Designing a minibinder against the toxin YafO

The target was YafO, a toxin from Enterobacterales, and the sequence used may represent one domain of it. The binding site combined a stretch of β-sheet with neighbouring loops and helices.

Target sequence: MEKWKNGGPLPPEFGSEGQWEDNRKLCDSFVYKIHIHLPDDPPWPPRLAVASRKSDNYLVYARHWLDPNKYQLISIMSPEAHALARTSYLAELERRAEEFQNT

Starting binder, 70 residues: MRFSELSDRDRRIVLLMLRINRYFNGGSDDFEVEDFSDRVYAARARDGEILAVVEVIDGQPFADPSYERR

Modelled complex:
Amino acid sequence: MEKWKNGGPLPPEFGSEGQWEDNRKLCDSFVYKIHIHLPDDPPWPPRLAVASRKSDNYLVYARHWLDPNKYQLISIMSPEAHALARTSYLAELERRAEEFQNT
Amino acid sequence: MRFSELSDRDRRIVLLMLRINRYFNGGSDDFEVEDFSDRVYAARARDGEILAVVEVIDGQPFADPSYERR
Repeated sequence: MEKWKNGGPLPPEFGSEGQWEDNRKLCDSFVYKIHIHLPDDPPWPPRLAVASRKSDNYLVYARHWLDPNKYQLISIMSPEAHALARTSYLAELERRAEEFQNT
Repeated sequence: MRFSELSDRDRRIVLLMLRINRYFNGGSDDFEVEDFSDRVYAARARDGEILAVVEVIDGQPFADPSYERR
């Protein structure tokens, strides 16, 4: 199976993608979050645009600063991802993302 | 704690994270979950390759890339 980042189809679990734009350390470490549905969630409505597919579960990954084909899955934030993002959880994401950037 | 001892919800999240790894690294979703150590779970493919490892810390799953091959 080809990687999603190699032009594969959007996985059915994946919704809107973004960054914590107000968090410079995460942005500087190329950290991204994707709204996802869990296995028990109803599927995204087929007519709902991907950019509008929002949830309170985040898949977190980083893109490598030097190698555009290198990515690292970091974590799943669930439940209440928005609330979890207001805790020291983001510092843990920063540490793991920085470790990845040094590989 | 063994994978089978996790709550239903936590098991599902760990499985999801192990399966989602294929979208980033390629590979199969034909694997079994193995207890790697306390609160650390691996996806082992039929050929014996470790495809992904997840550690649960304070109830939250994190990828552990130190076990990845090459």

At the outset, the binder's first helix laid I13, L16, M17, I20 and F24 across a largely hydrophobic target surface that included L38, L59, L73 and I76. Its fourth strand made backbone hydrogen bonds with target I74 and S75, placing binder F62 against the target's helical residues Y89, E92 and R96.

All structures and outcomes here were computed, so the verdicts reflect predicted interface quality and no measured affinity. In each round a script made swaps in the parent sequence, meaning the best design up to that point. Swaps always refer to binder residues.

1. R12K with F62Y scored about level with the parent sequence. Lysine kept the salt bridge that arginine had made to target D40, and tyrosine met the same target residues as phenylalanine: S75, Y89, E92 and R96. Preserving the charge and the aromatic ring probably explained the tie. Neither swap was kept.

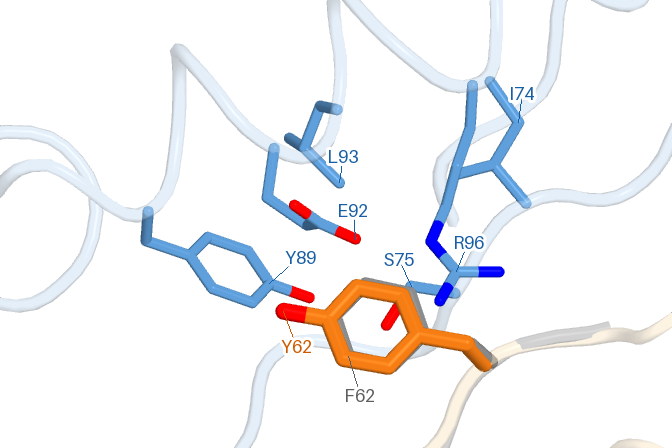
Binder swap F62Y, with the old side chain in gray, the new one in orange, and target residues including S75, Y89, E92 and R96 in blue. Here and below, any dashes link polar atoms that lie close in one sampled model; the text follows the consensus of the predictions, so the two can differ.

2. The pair R9G and R22M scored below the parent sequence and was dropped. On the first helix, R9 had hydrogen-bonded to target S78 and touched P79, while R22 had rested against target M1. Neither replacement held a steady contact. The lost interactions, or glycine's tendency to loosen a helix, could have been responsible.

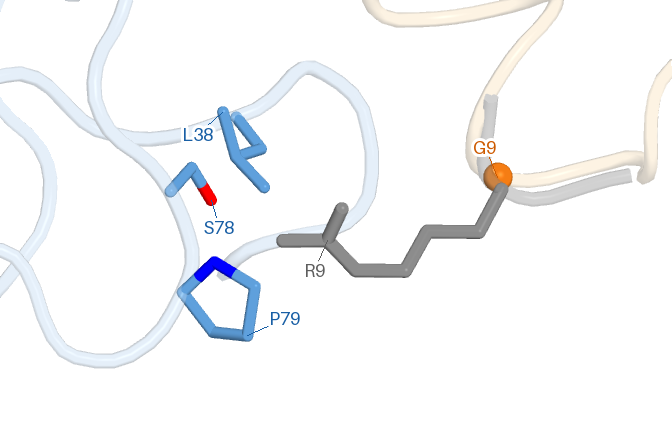
R9G on the binder, beside target L38, S78 and P79.

3. Y23A and A63F together left the score essentially unchanged, and the parent sequence stayed. Alanine gave up the tyrosine's contacts with target W4, P11, E13 and F14. On the fourth strand, F63 retained the backbone bonds to target I74 and R96 and also reached L73. Either a gain offset a loss, or neither swap mattered much.

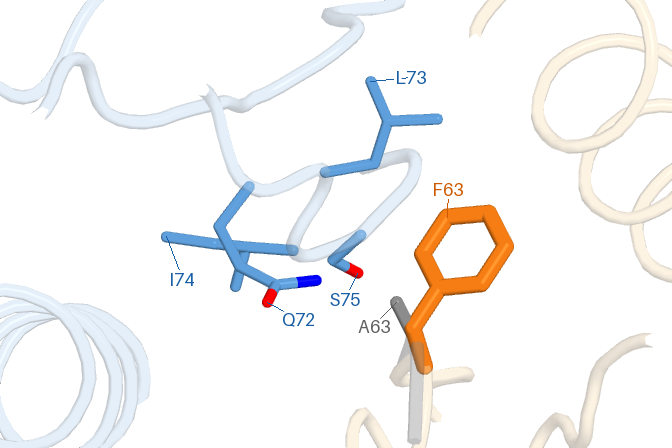
A63F on the binder, with target Q72, L73, I74 and S75.

4. With D8P and P61Y, the design scored above the parent sequence, and both swaps were carried forward. Binder position 8 had no lasting target contact before or after. Binder Y61 kept the backbone bond to target S75 and added a backbone-to-backbone bond with I76. Proline has no amide hydrogen to donate, so replacing it plausibly extended the strand pairing, although P8 may also have helped near the start of the helix.

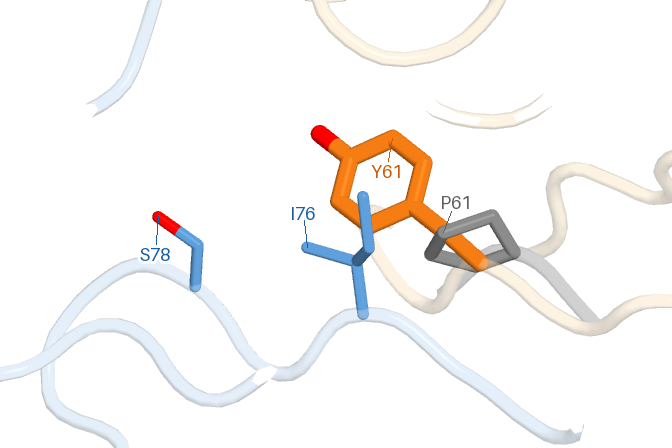
P61Y on the binder, near target I76 and S78.

5. A63L plus E68L scored above the parent sequence and replaced it. Binder L63 still touched target L73 and paired with the I74 backbone, but lost alanine's packing against I74 and its backbone bond to R96. Loop position 68 made no steady contact in either form. These contacts did not explain the improvement.

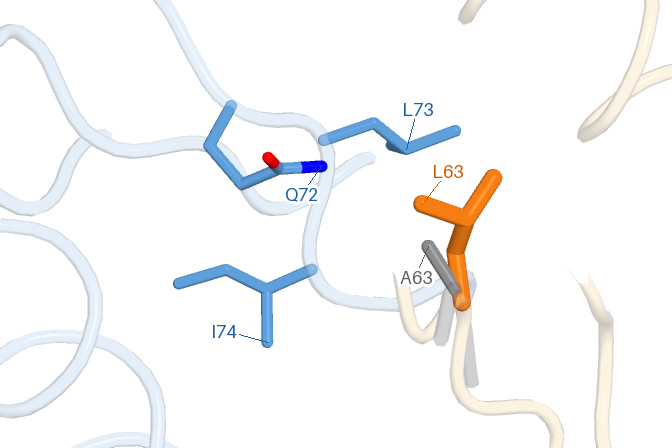
A63L on the binder, alongside target Q72, L73 and I74.

6. Swapping in Y61S and P65T put the score below that of the parent sequence, so neither was retained. Serine kept the backbone bond to target S75 but lost the one to I76, and threonine only grazed target Q72, where proline had rested. Serine does have an amide hydrogen, so the I76 pairing seemed to need something more, perhaps tyrosine's stronger preference for strands. Losing the rigid loop proline may also have hurt.

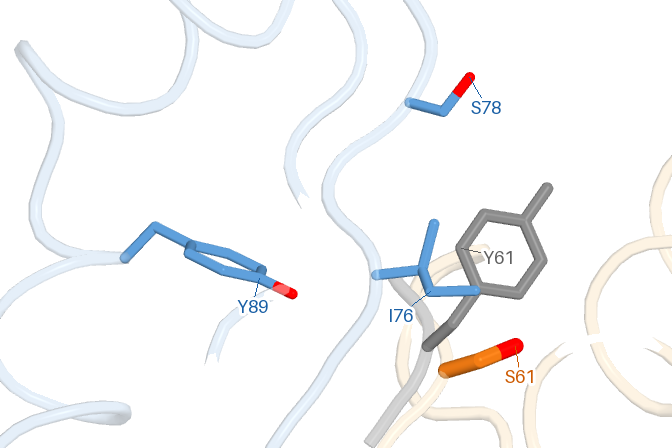
Y61S on the binder, with target I76, S78 and Y89.

7. M17L and Q60W scored on a par with the parent sequence and were set aside. Leucine covered the same target residues as methionine, namely L73, S75 and I76, which suggested that either hydrophobic side chain would serve. Tryptophan kept glutamine's contact with target Y89 and extended to S88, with no net benefit for the pair.

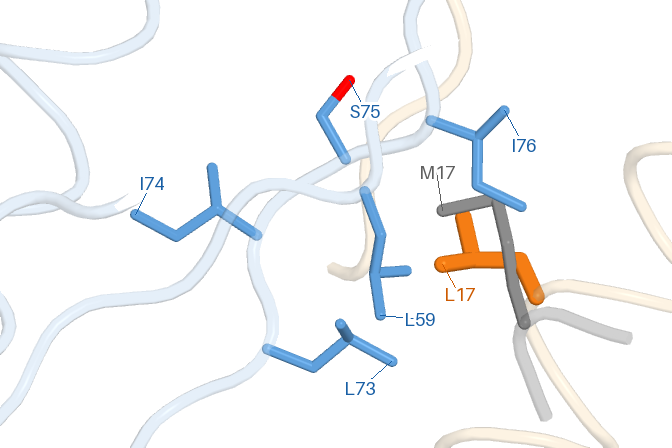
M17L on the binder, facing target L59, L73, S75 and I76.

8. The design carrying I13Y and I20Q scored far below the parent sequence and was discarded. Binder Y13 stayed against target L38 but exchanged I76 for a hydrogen bond to S78. Binder Q20 kept target L59 and bonded to E13, but lost F14 and L73. The new polar bonds were apparently poor compensation for the hydrophobic packing of the isoleucines.

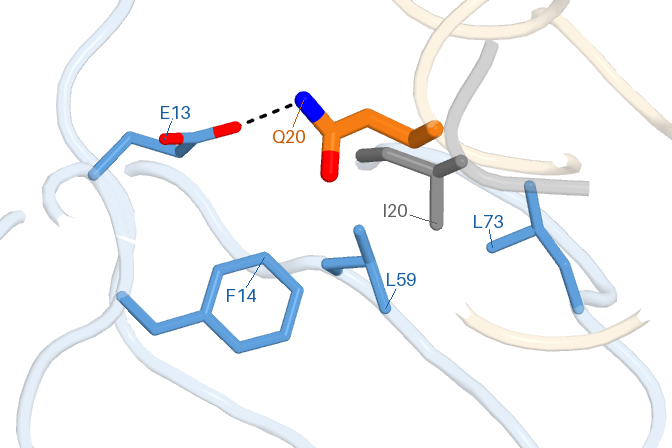
I20Q on the binder, among target E13, F14, L59 and L73.

9. F62Y combined with P65T scored below the parent sequence, which stood. Tyrosine again preserved the phenylalanine's contacts, and threonine again nearly lost touch with target Q72. Since F62Y had been tolerated in round 1 and P65T had shared in the decline of round 6, the loop swap was the likelier cause, though it was not tested alone.

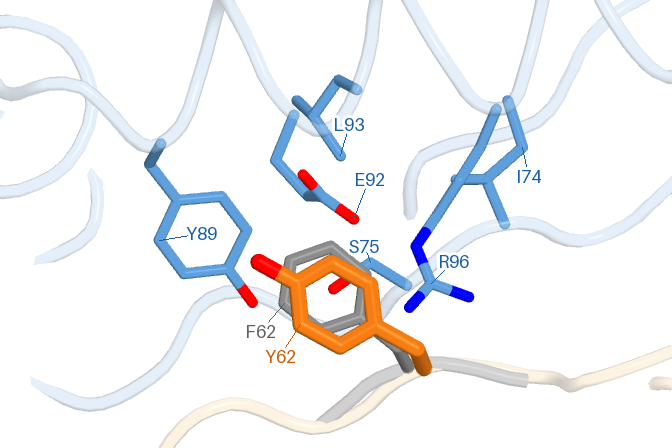
F62Y on the binder, surrounded by target S75, Y89, E92, L93 and R96.

10. L18F and the reversion L63A roughly tied with the parent sequence and were not adopted. Helix position 18 had no stable target contact with either side chain. Binder A63 recovered its packing against target I74 and its backbone bond to R96. The tie hinted that the gain in round 5 owed little to leucine at position 63.

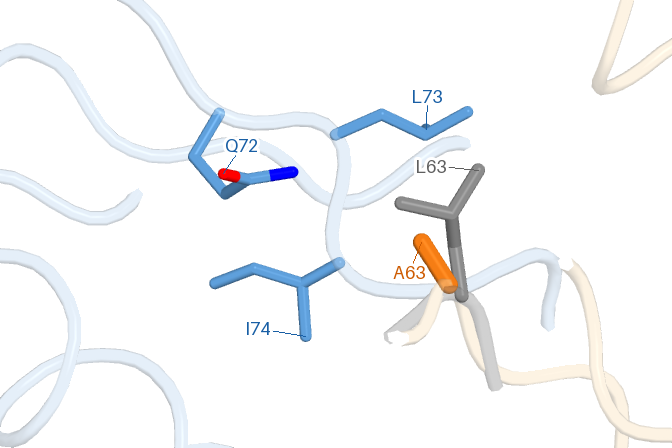
L63A on the binder, next to target Q72, L73 and I74.

11. After F62T and D64W, the score fell below that of the parent sequence, and both were rejected. Threonine hydrogen-bonded to target Y89 and touched R96, but no longer spanned S75 and E92 as the ring had. Loop position 64 merely brushed target R96 before and after. A small polar side chain probably covered too little of this surface.

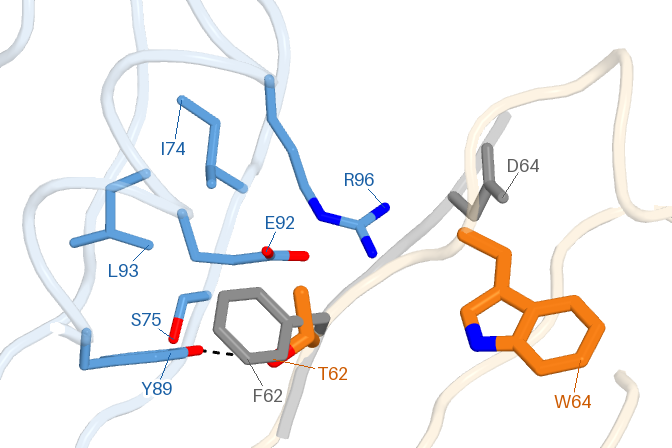
F62T and D64W on the binder, with target S75, Y89, E92 and R96.

12. L16R with R69L scored far below the parent sequence and went no further. Binder R16 formed a salt bridge with target E13 but abandoned the leucine's contact with I76. Loop position 69 went from no steady contact to a glancing one with target T103. A charge in the helix's hydrophobic face was the more plausible culprit, as an exposed salt bridge often repays little of the packing it displaces.

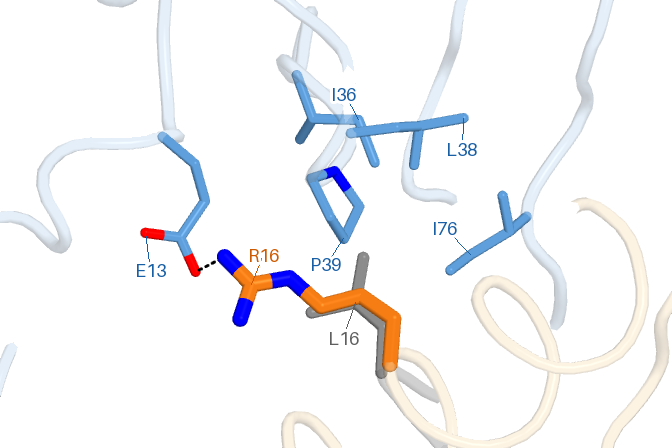
L16R on the binder, near target E13, L38 and I76.

13. F62M and L63D gave a score far below that of the parent sequence, which was retained. Methionine kept the ring's contacts with target Y89, E92 and R96, gaining L93 and losing S75. Aspartate kept the backbone bond to target I74 but set a negative charge against hydrophobic L73. With the contacts so similar, the cost may have come from partly burying that charge, from aspartate's poor fit in strands, or from losing the ring.

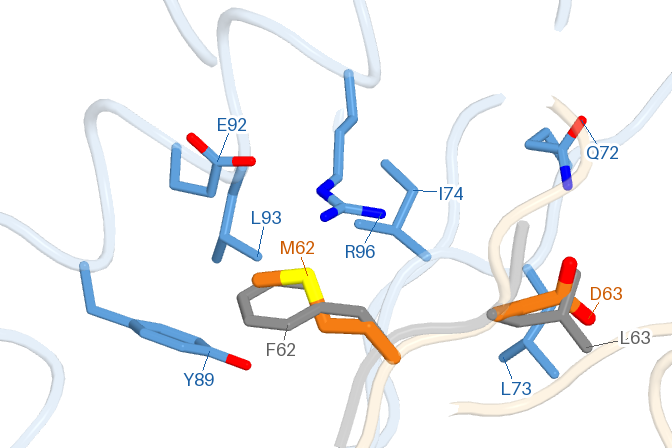
F62M and L63D on the binder, with target L73, I74, Y89, E92, L93 and R96.

14. R12A and N25Q scored above the parent sequence, and both were carried forward. Alanine surrendered the salt bridge to target D40 while staying against P39, and binder position 25 still only skimmed target Y71. Meanwhile binder R9 gained a salt bridge to target D41, a hydrogen bond to the P39 backbone and contact with L38. Shortening residue 12 may have made room for R9 to settle against this loop, which the long lysine of round 1 would not have done.

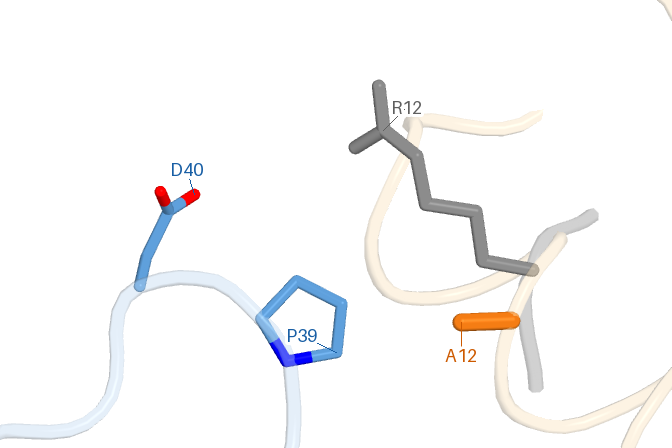
R12A on the binder, beside target P39 and D40.

15. L16I plus I57V scored about even with the parent sequence, and neither was kept. Isoleucine preserved leucine's contact with target I76, and position 57, on the binder's third strand, remained at the fringe of target R96. Together with round 12, this suggested that hydrophobic character mattered more than exact shape at binder position 16.

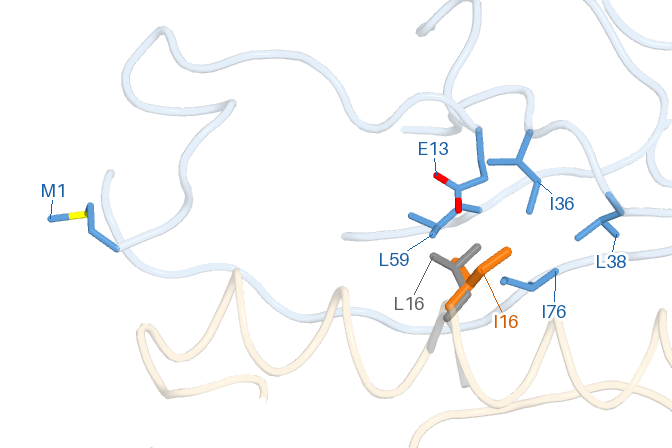
L16I on the binder, with target E13, I36, L38, L59 and I76.

16. The combination of I57Q and L63W scored below the parent sequence and was dropped. Glutamine lost the faint contact with target R96, while tryptophan kept leucine's interactions and added packing against target I74. Elsewhere, binder R9 and Y23 lost their bonds to the backbones of target P39 and K5, although other contacts formed. The bulky ring or the polar glutamine may have shifted the binder, but the contacts did not settle the cause.

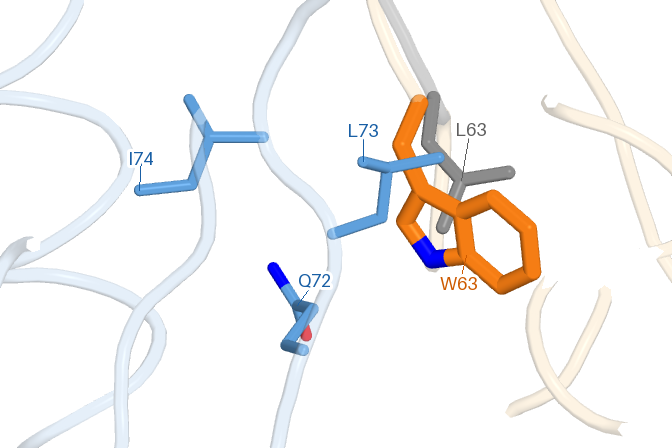
L63W on the binder, against target Q72, L73 and I74.

The best design came from round 14 and carried D8P, R12A, N25Q, P61Y, A63L and E68L. It scored far above the starting binder, and its interface was predicted with confidence.

Final sequence: MRFSELSPRDRAIVLLMLRINRYFQGGSDDFEVEDFSDRVYAARARDGEILAVVEVIDGQYFLDPSYLRR

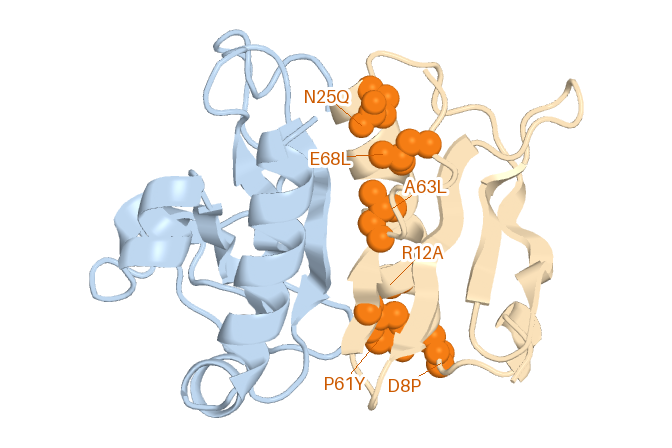
The final complex, with the target in pale blue, the binder in pale orange, and side chains that differ from the start as orange spheres.

Because swaps came in pairs, the preferences at single positions remained inferences. On the binder's first helix, the predictions favored aliphatic side chains at 13, 16 and 20, with methionine or leucine at 17, covering target F14, L38, L59, L73 and I76. Binder F24, never swapped, extended this face to target W4, Y61 and Y71. At the other end of the helix they favored arginine at 9, reaching target D41 and S78, with a small residue at 12.

On the binder's fourth strand, the predictions favored backbone pairing with target I74 and I76, supported by tyrosine at 61, an aromatic ring at 62 against target Y89, E92 and R96, and a nonpolar residue such as alanine or leucine at 63. Proline at 65 appeared worth keeping. The designs they disfavored had glycine at 9, small polar residues at 61 or 62, aspartate or tryptophan at 63, or polar or charged side chains in the hydrophobic face of the helix, even when these made new hydrogen bonds or salt bridges.